# Designing a helical minibinder for GADD45 alpha

This site posed a problem of mixed chemistry. Its helices expose aliphatic and aromatic side chains beside charged ones, with a largely acidic loop nearby, so a binder had to cover nonpolar surface without stranding charges. The target was putative growth arrest and DNA damage-inducible protein GADD45 alpha, isoform X1, from Aspidochirotida. All structures and binding outcomes here were predicted by computer, and none was measured.

Target sequence: MTLGEGDFPTRINAAYEYEAGDLLKEVILQAKGENRITCGVYQVASKLNMNPKAVLLCLYADDCVADDVLSMHFALIKAFCWENTVPLMKASNHDALYELLKDMRVVPRTSSKGEDHEDDFPIGESVAVTPEDTFCVLIEVPEHKSESEDELLHHHHNMAQCNPLPMARLAS

Starting binder, 81 residues: NKKKKKKKIKEELKALELLKKMGIRALKKLIKRVEELAESGDDDDEEIEKIEEKIGEVKKAIKGLTKRYDEIEKELKKEDQ

Computed backbone of the complex, before any changes:
Amino acid sequence: MTLGEGDFPTRINAAYEYEAGDLLKEVILQAKGENRITCGVYQVASKLNMNPKAVLLCLYADDCVADDVLSMHFALIKAFCWENTVPLMKASNHDALYELLKDMRVVPRTSSKGEDHEDDFPIGESVAVTPEDTFCVLIEVPEHKSESEDELLHHHHNMAQCNPLPMARLAS
Amino acid sequence: NKKKKKKKIKEELKALELLKKMGIRALKKLIKRVEELAESGDDDDEEIEKIEEKIGEVKKAIKGLTKRYDEIEKELKKEDQ
Repeated sequence: MTLGEGDFPTRINAAYEYEAGDLLKEVILQAKGENRITCGVYQVASKLNMNPKAVLLCLYADDCVADDVLSMHFALIKAFCWENTVPLMKASNHDALYELLKDMRVVPRTSSKGEDHEDDFPIGESVAVTPEDTFCVLIEVPEHKSESEDELLHHHHNMAQCNPLPMARLAS
Repeated sequence: NKKKKKKKIKEELKALELLKKMGIRALKKLIKRVEELAESGDDDDEEIEKIEEKIGEVKKAIKGLTKRYDEIEKELKKEDQ
């Protein structure tokens, strides 16, 4: 099949965003198996601030736009990603995103030295990812990018030509 | 329970403080870019307008998070009583 004039439309349509969603799902599953996923606004912000060049892609669930606090978080993460050349993508369908991530286990951070702990978990034990943690997700660069990761970043680049906030639509 | 609620509040305060610092750093970079473009010439008016829109959005978010931080900090003090 011969591609038409230009490989991509001048307008992003829903089908293209679903293609990005299929690629994103594959990339998330791969990164999860390689322990390259960080969930939660604070944890994502910490990794972004510490080493933005080590980030493959930052994700923010689009379903949170109606929440004033989440909207403010997103505005700041968006600005930081733009100013530090970190690919940022909105993910449509937070429920689908959570389903991909809900079986992850994370080790809680230790408190600062010099203070008594009142943690609900012993140090060193893992805890389940909560739905709230999956509104903001970060994927670190691998040693060698897979074909899926290259394709997803290519989709992101093309969508960003038309819309500075590319959307990946996750099918239920 | 009070213990879990207090912990969630402290975690939110840490997140807001970090995001505010990151936002201020991004804001400084955006302002510097506007200043550099303004010095270079008239051809950049459309780009300056786009960056000034981003500056406005970031300033609004920083202000909102500062207000949210103060509200949560007051809530934490009530939980200590």

The binder's first helix ran from the target's Asp119 past Tyr42 and Ala45 to Glu83, while its second lay along target residues Val69 to Trp82. Each trial applied swaps to the incumbent, the best binder so far.

## The nonpolar centre and the Glu83 edge

As a result of L19A/A61V in trial 1, predicted affinity fell sharply. Binder Leu19 had nestled among target Val41, Ala45, His73 and Ile77, and binder Ala61 against target Met72 and Leu76. The variant could not be placed reliably, so a cavity at 19 and crowding at 61 were only possible explanations.

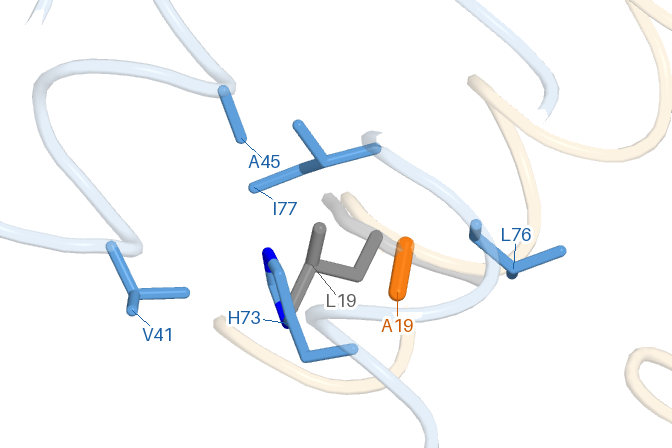
L19A beside target Val41, Ala45, His73, Leu76 and Ile77, with the old side chain gray, the new one orange and target residues blue. Each close-up shows one of several predicted models, with close polar atoms joined by dashes; the text follows the consensus of the predictions, so the two can differ.

After K3Y/L19M/R33K/A61E in trial 2, the modelled interface was plausibly far less stable. Again no dependable pose emerged. Glutamate at binder position 61 may have brought charge against nonpolar Met72 and Leu76 of the target, but the swaps could not be separated.

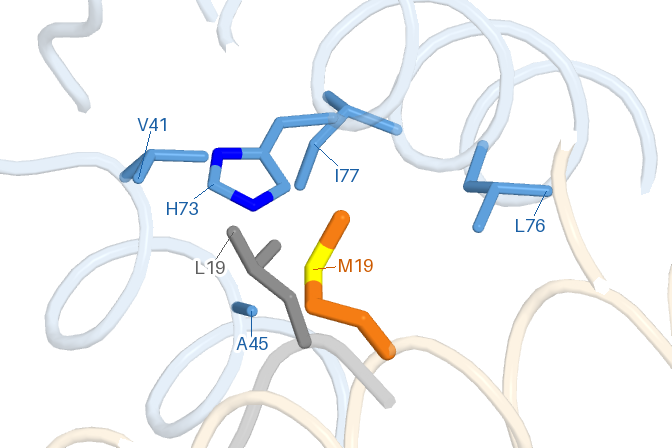
L19M beside target Val41, Ala45, His73, Leu76 and Ile77.

Against the incumbent, L30R/R33H likely lost on predicted binding in trial 3. Binder Arg30 reached target Trp82 and took up a salt bridge with Glu83, but binder His33 gave up the one Arg33 had made there. Binder Lys29 also lost its hydrogen bond to target Asn84. Relocating the ion pair apparently did not cover the losses.

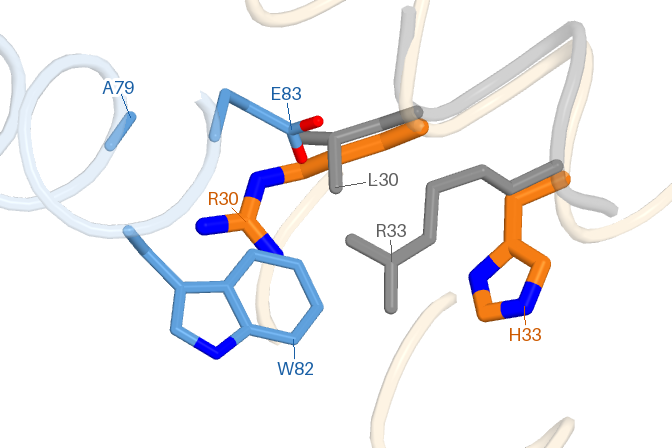
L30R/R33H beside target Ala79, Trp82 and Glu83.

Trial 4 changed the binder by L30H/E57Y, and a large impairment of predicted binding followed. Binder His30 hydrogen-bonded to target Glu83, but the salt bridge from binder Arg33 disappeared. Binder Tyr57 still rested on target Ala75, yet lacked the charge that had paired Glu57 with target Lys78. Losing both ion pairs was a plausible cause.

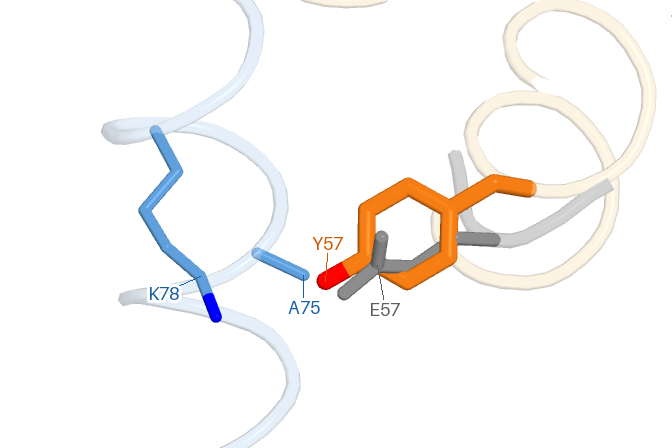
E57Y beside target Ala75 and Lys78.

In trial 5, L19R/A61L seemed to diminish predicted affinity greatly, and the binding position became uncertain. A charge at binder position 19 or extra bulk at 61 might each have disrupted the nonpolar centre. The starting design remained the incumbent.

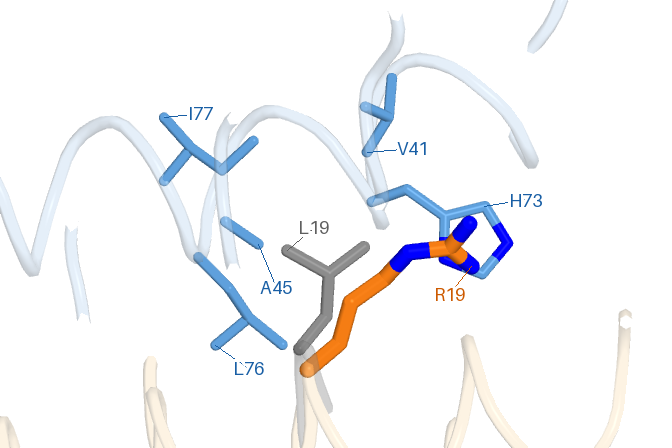
L19R beside target Val41, Ala45, His73, Leu76 and Ile77.

## The surface around Phe80

With A26P/K54R in trial 6, predicted affinity increased, and both swaps were carried forward. Binder Pro26 kept alanine's contact with target Ala79 and added Glu83, while binder Arg54 lay against target Trp82 as lysine had. Binder Lys29 gained a salt bridge to Glu83, although hydrogen bonds to target Asn49 and Asn84 vanished. Proline can bend a helix and may have reseated this one, but its effect was not isolated.

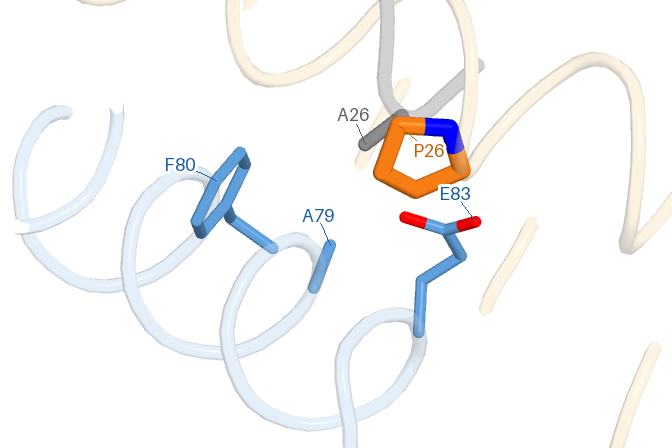
A26P beside target Ala79, Phe80 and Glu83.

The interface after A15V/L18T/L19A/R54H in trial 7 was predicted to be much less stable. Binder Val15 and Thr18 still met target Tyr42, but Thr18 fell short of Ala45, Ser46 and Asn49, which leucine had covered. Binder Ala19 merely grazed target His73 and Leu76, and binder His54 met target Ala79 in place of Trp82. Shortening neighbouring leucines probably left the centre underfilled.

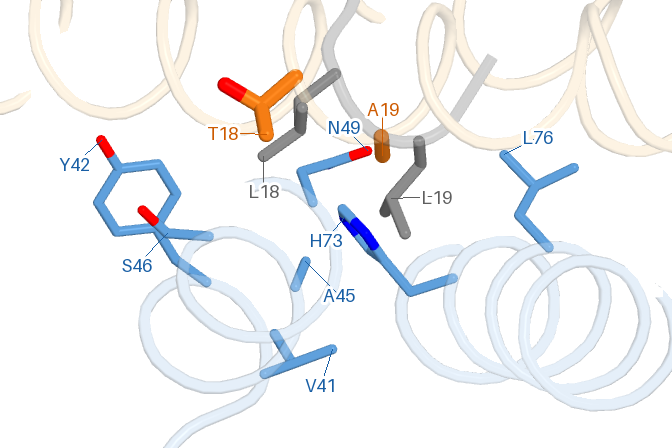
L18T/L19A beside target Val41, Tyr42, Ala45, Ser46, Asn49, His73 and Leu76.

In trial 8, M22Y/E57Q/V58G/L65F likely lost heavily to the incumbent on predicted binding, and gave no trustworthy pose. Binder Met22 had fitted against target Ala45, Leu48 and Phe80, where tyrosine may have been too large. The binder also gave up the charge facing target Lys78, gained a helix-weakening glycine and put a ring at position 65, so the cause stayed open.

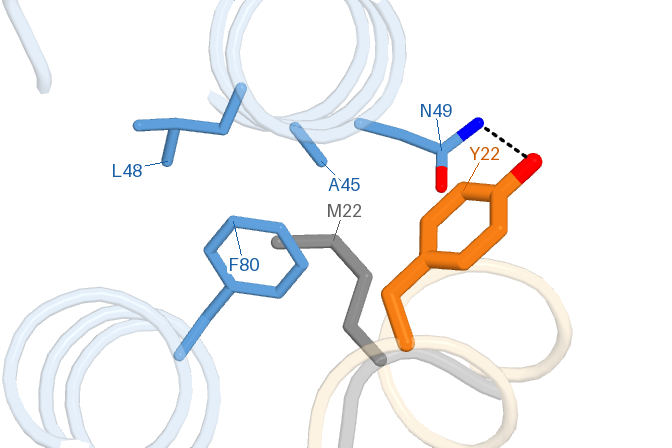
M22Y beside target Ala45, Leu48, Asn49 and Phe80.

Trial 9 introduced M22L/V58T. What followed was an enhancement of predicted binding, and the variant became the incumbent. Binder Leu22 retained target Ala45 and Phe80 while exchanging Leu48 for Asn49. Binder Thr58, like valine, only brushed target Leu76 and Ala79. Leucine's less flexible side chain may have suited the patch, though the contacts changed too little to explain the gain.

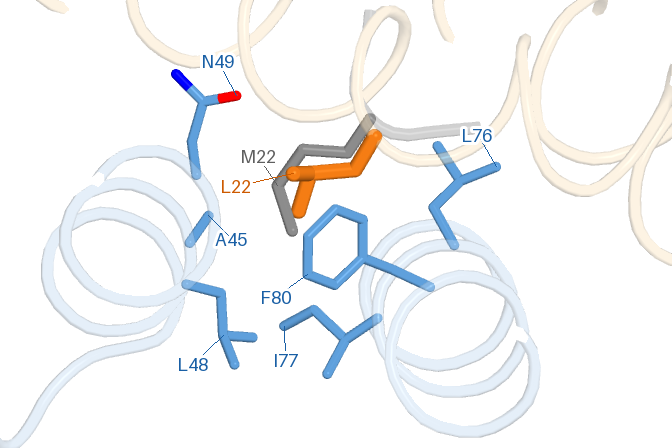
M22L beside target Ala45, Leu48, Asn49, Leu76, Ile77 and Phe80.

## The His73 flank, the loop and the rim

In trial 10, R25L/L65I seemed to leave predicted affinity intact, and the incumbent stayed. Binder Arg25 had by then only skimmed target Glu83, so leucine had little to forfeit. Binder Ile65 kept target Met72 and Leu76 but released His73, suggesting that this last contact was dispensable.

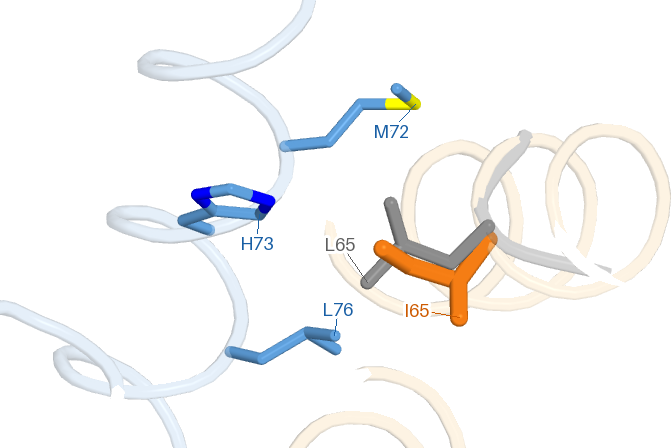
L65I beside target Met72, His73 and Leu76.

As a result of A15E/L30F/L65S/I72V in trial 11, predicted affinity rose, and all these swaps were kept. Binder Glu15 extended beyond target Tyr42 to His73. Binder Phe30 covered target Ala79 and Glu83, where Leu30 no longer made lasting contact. Binder Ser65 surrendered most of leucine's packing, and Val72 stayed off the target. Meanwhile binder Leu19, Pro26 and Thr58 gained target Leu76, Phe80 and Ala79, respectively, suggesting closer seating overall that no single swap could claim.

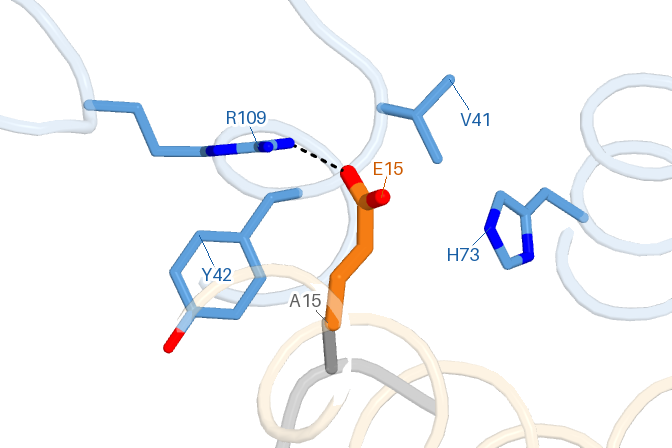
A15E beside target Val41, Tyr42, His73 and Arg109.

After K7R/K29R/E46G/R68L in trial 12, the modelled interface was plausibly as stable as before, and the incumbent stood. Binder Arg7 lost lysine's salt bridge to target Asp119 and its hydrogen bond to the Thr110 backbone. Binder Arg29 preserved the pairing with target Glu83, Leu68 still met target Val69, and Gly46 made no contact. Those loop interactions therefore looked expendable, unless another swap compensated.

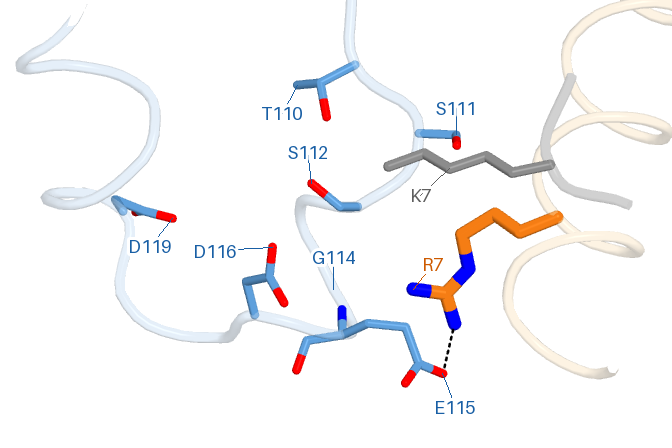
K7R beside the target loop, including Thr110, Ser111, Glu115 and Asp119.

Against the incumbent, P26R/K29R likely lost by a wide margin on predicted binding in trial 13, with no convincing pose. Binder Pro26 had sat against target Ala79, Phe80 and Glu83. Because K29R had been tolerated in the previous combination, suspicion fell on Arg26, long and charged where compact nonpolar residues had fitted.

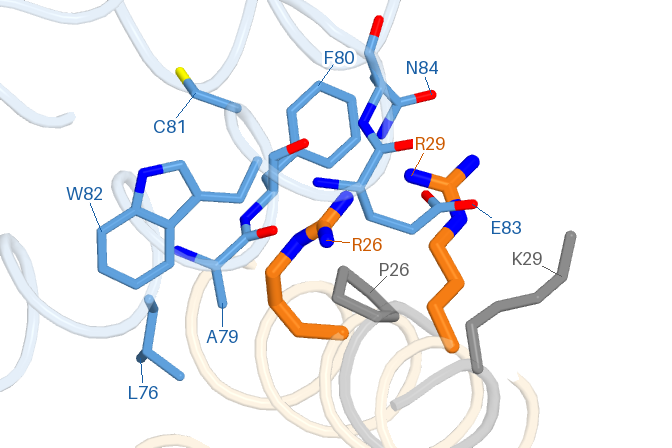
P26R/K29R laid onto the earlier design's pose, beside target Ala79, Phe80, Trp82, Glu83 and Asn84.

## The patch between Ala45 and Ile77

Trial 14 altered the binder by L19Y/R68L, with no net effect on predicted binding, so neither swap was kept. Binder Tyr19 held target Val41, Ala45 and His73, and traded Leu76 and Ile77 for packing on Tyr42 and a hydrogen bond to its backbone. Binder Leu68 again met target Val69. Position 19 apparently had room for a ring, whose new bond may have offset the lost packing.

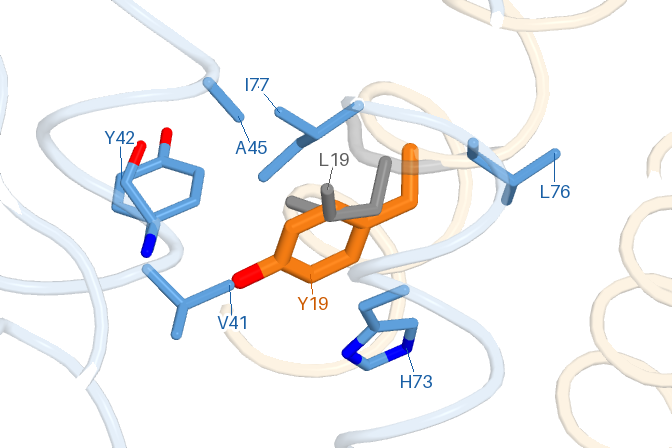
L19Y beside target Val41, Tyr42, Ala45, His73, Leu76 and Ile77.

In trial 15, K3I/L22F seemed to diminish predicted affinity severely. Binder Lys3 had scarcely reached target Asp119, making Phe22 the likelier cause. The ring added target Leu48 and Leu76 to leucine's contacts, but binder Glu15, Leu19 and Pro26 lost target His73, Leu76 and Phe80, respectively. It may have propped its neighbours away from the surface.

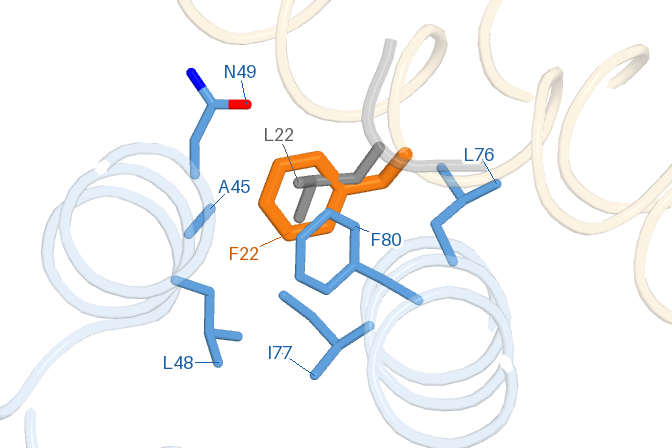
L22F beside target Ala45, Leu48, Asn49, Leu76, Ile77 and Phe80.

With K7N/L22F/R25H/E57W in trial 16, predicted affinity dropped steeply. Binder Phe22 again spread widely, while binder Leu18 lost target Tyr42 and Leu19 lost Val41. Binder Trp57 lay across target Ala75, Lys78 and Ala79 without the salt bridge, Asn7 left the loop, and His25 just grazed target Glu83. Crowding and lost charge pairing could both have contributed.

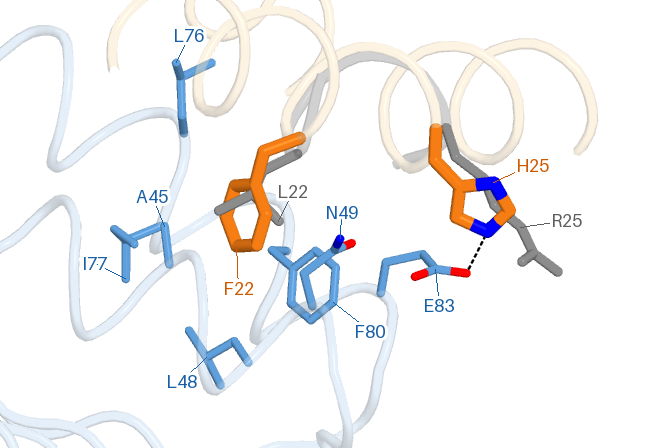
L22F/R25H beside target Ala45, Leu48, Asn49, Leu76, Ile77, Phe80 and Glu83.

## What the site asks of a binder

The best design came from trial 11 and carried A15E/M22L/A26P/L30F/K54R/V58T/L65S/I72V. Its predicted binding was far better than that of the start, and its interface was modelled with confidence.

Final binder: NKKKKKKKIKEELKELELLKKLGIRPLKKFIKRVEELAESGDDDDEEIEKIEERIGETKKAIKGSTKRYDEVEKELKKEDQ

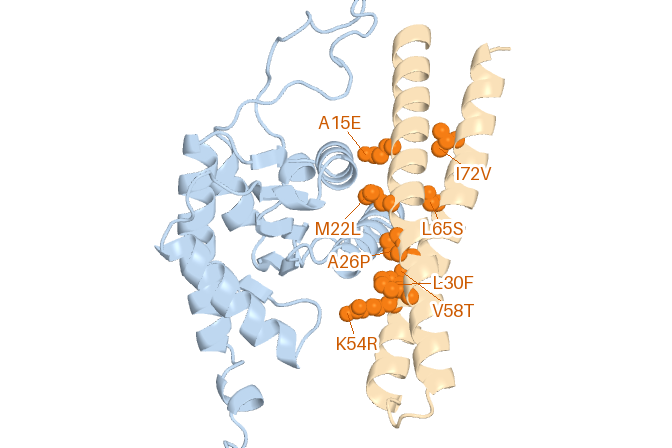
The final complex, with the target pale blue, the binder pale orange and side chains that differ from the start as orange spheres.

The predictions favored a nonpolar core of binder Leu18, Leu19 and Leu22, covering the target from Tyr42 and Ala45 to Ile77 and Phe80. Position 19 also tolerated tyrosine, whereas 22 did best with a medium aliphatic side chain. Compact Pro26 and aromatic Phe30 extended that cover over target Ala79, and binder Glu15 met target Tyr42 and His73. On the second helix, the predictions favored keeping Ala61 against target Met72 and Leu76, although it was only ever changed together with position 19.

Around the core, the favored arrangement had an acid at binder position 57 for target Lys78, a base at 29 for Glu83, and arginine at 54 against Trp82. Binder positions 7, 25, 65 and 68 appeared more forgiving. Since swaps always came in groups, the cautions remained inferences: avoid rings at 22, arginine at 26, shortening or charging the core leucines, and removing the acid at 57.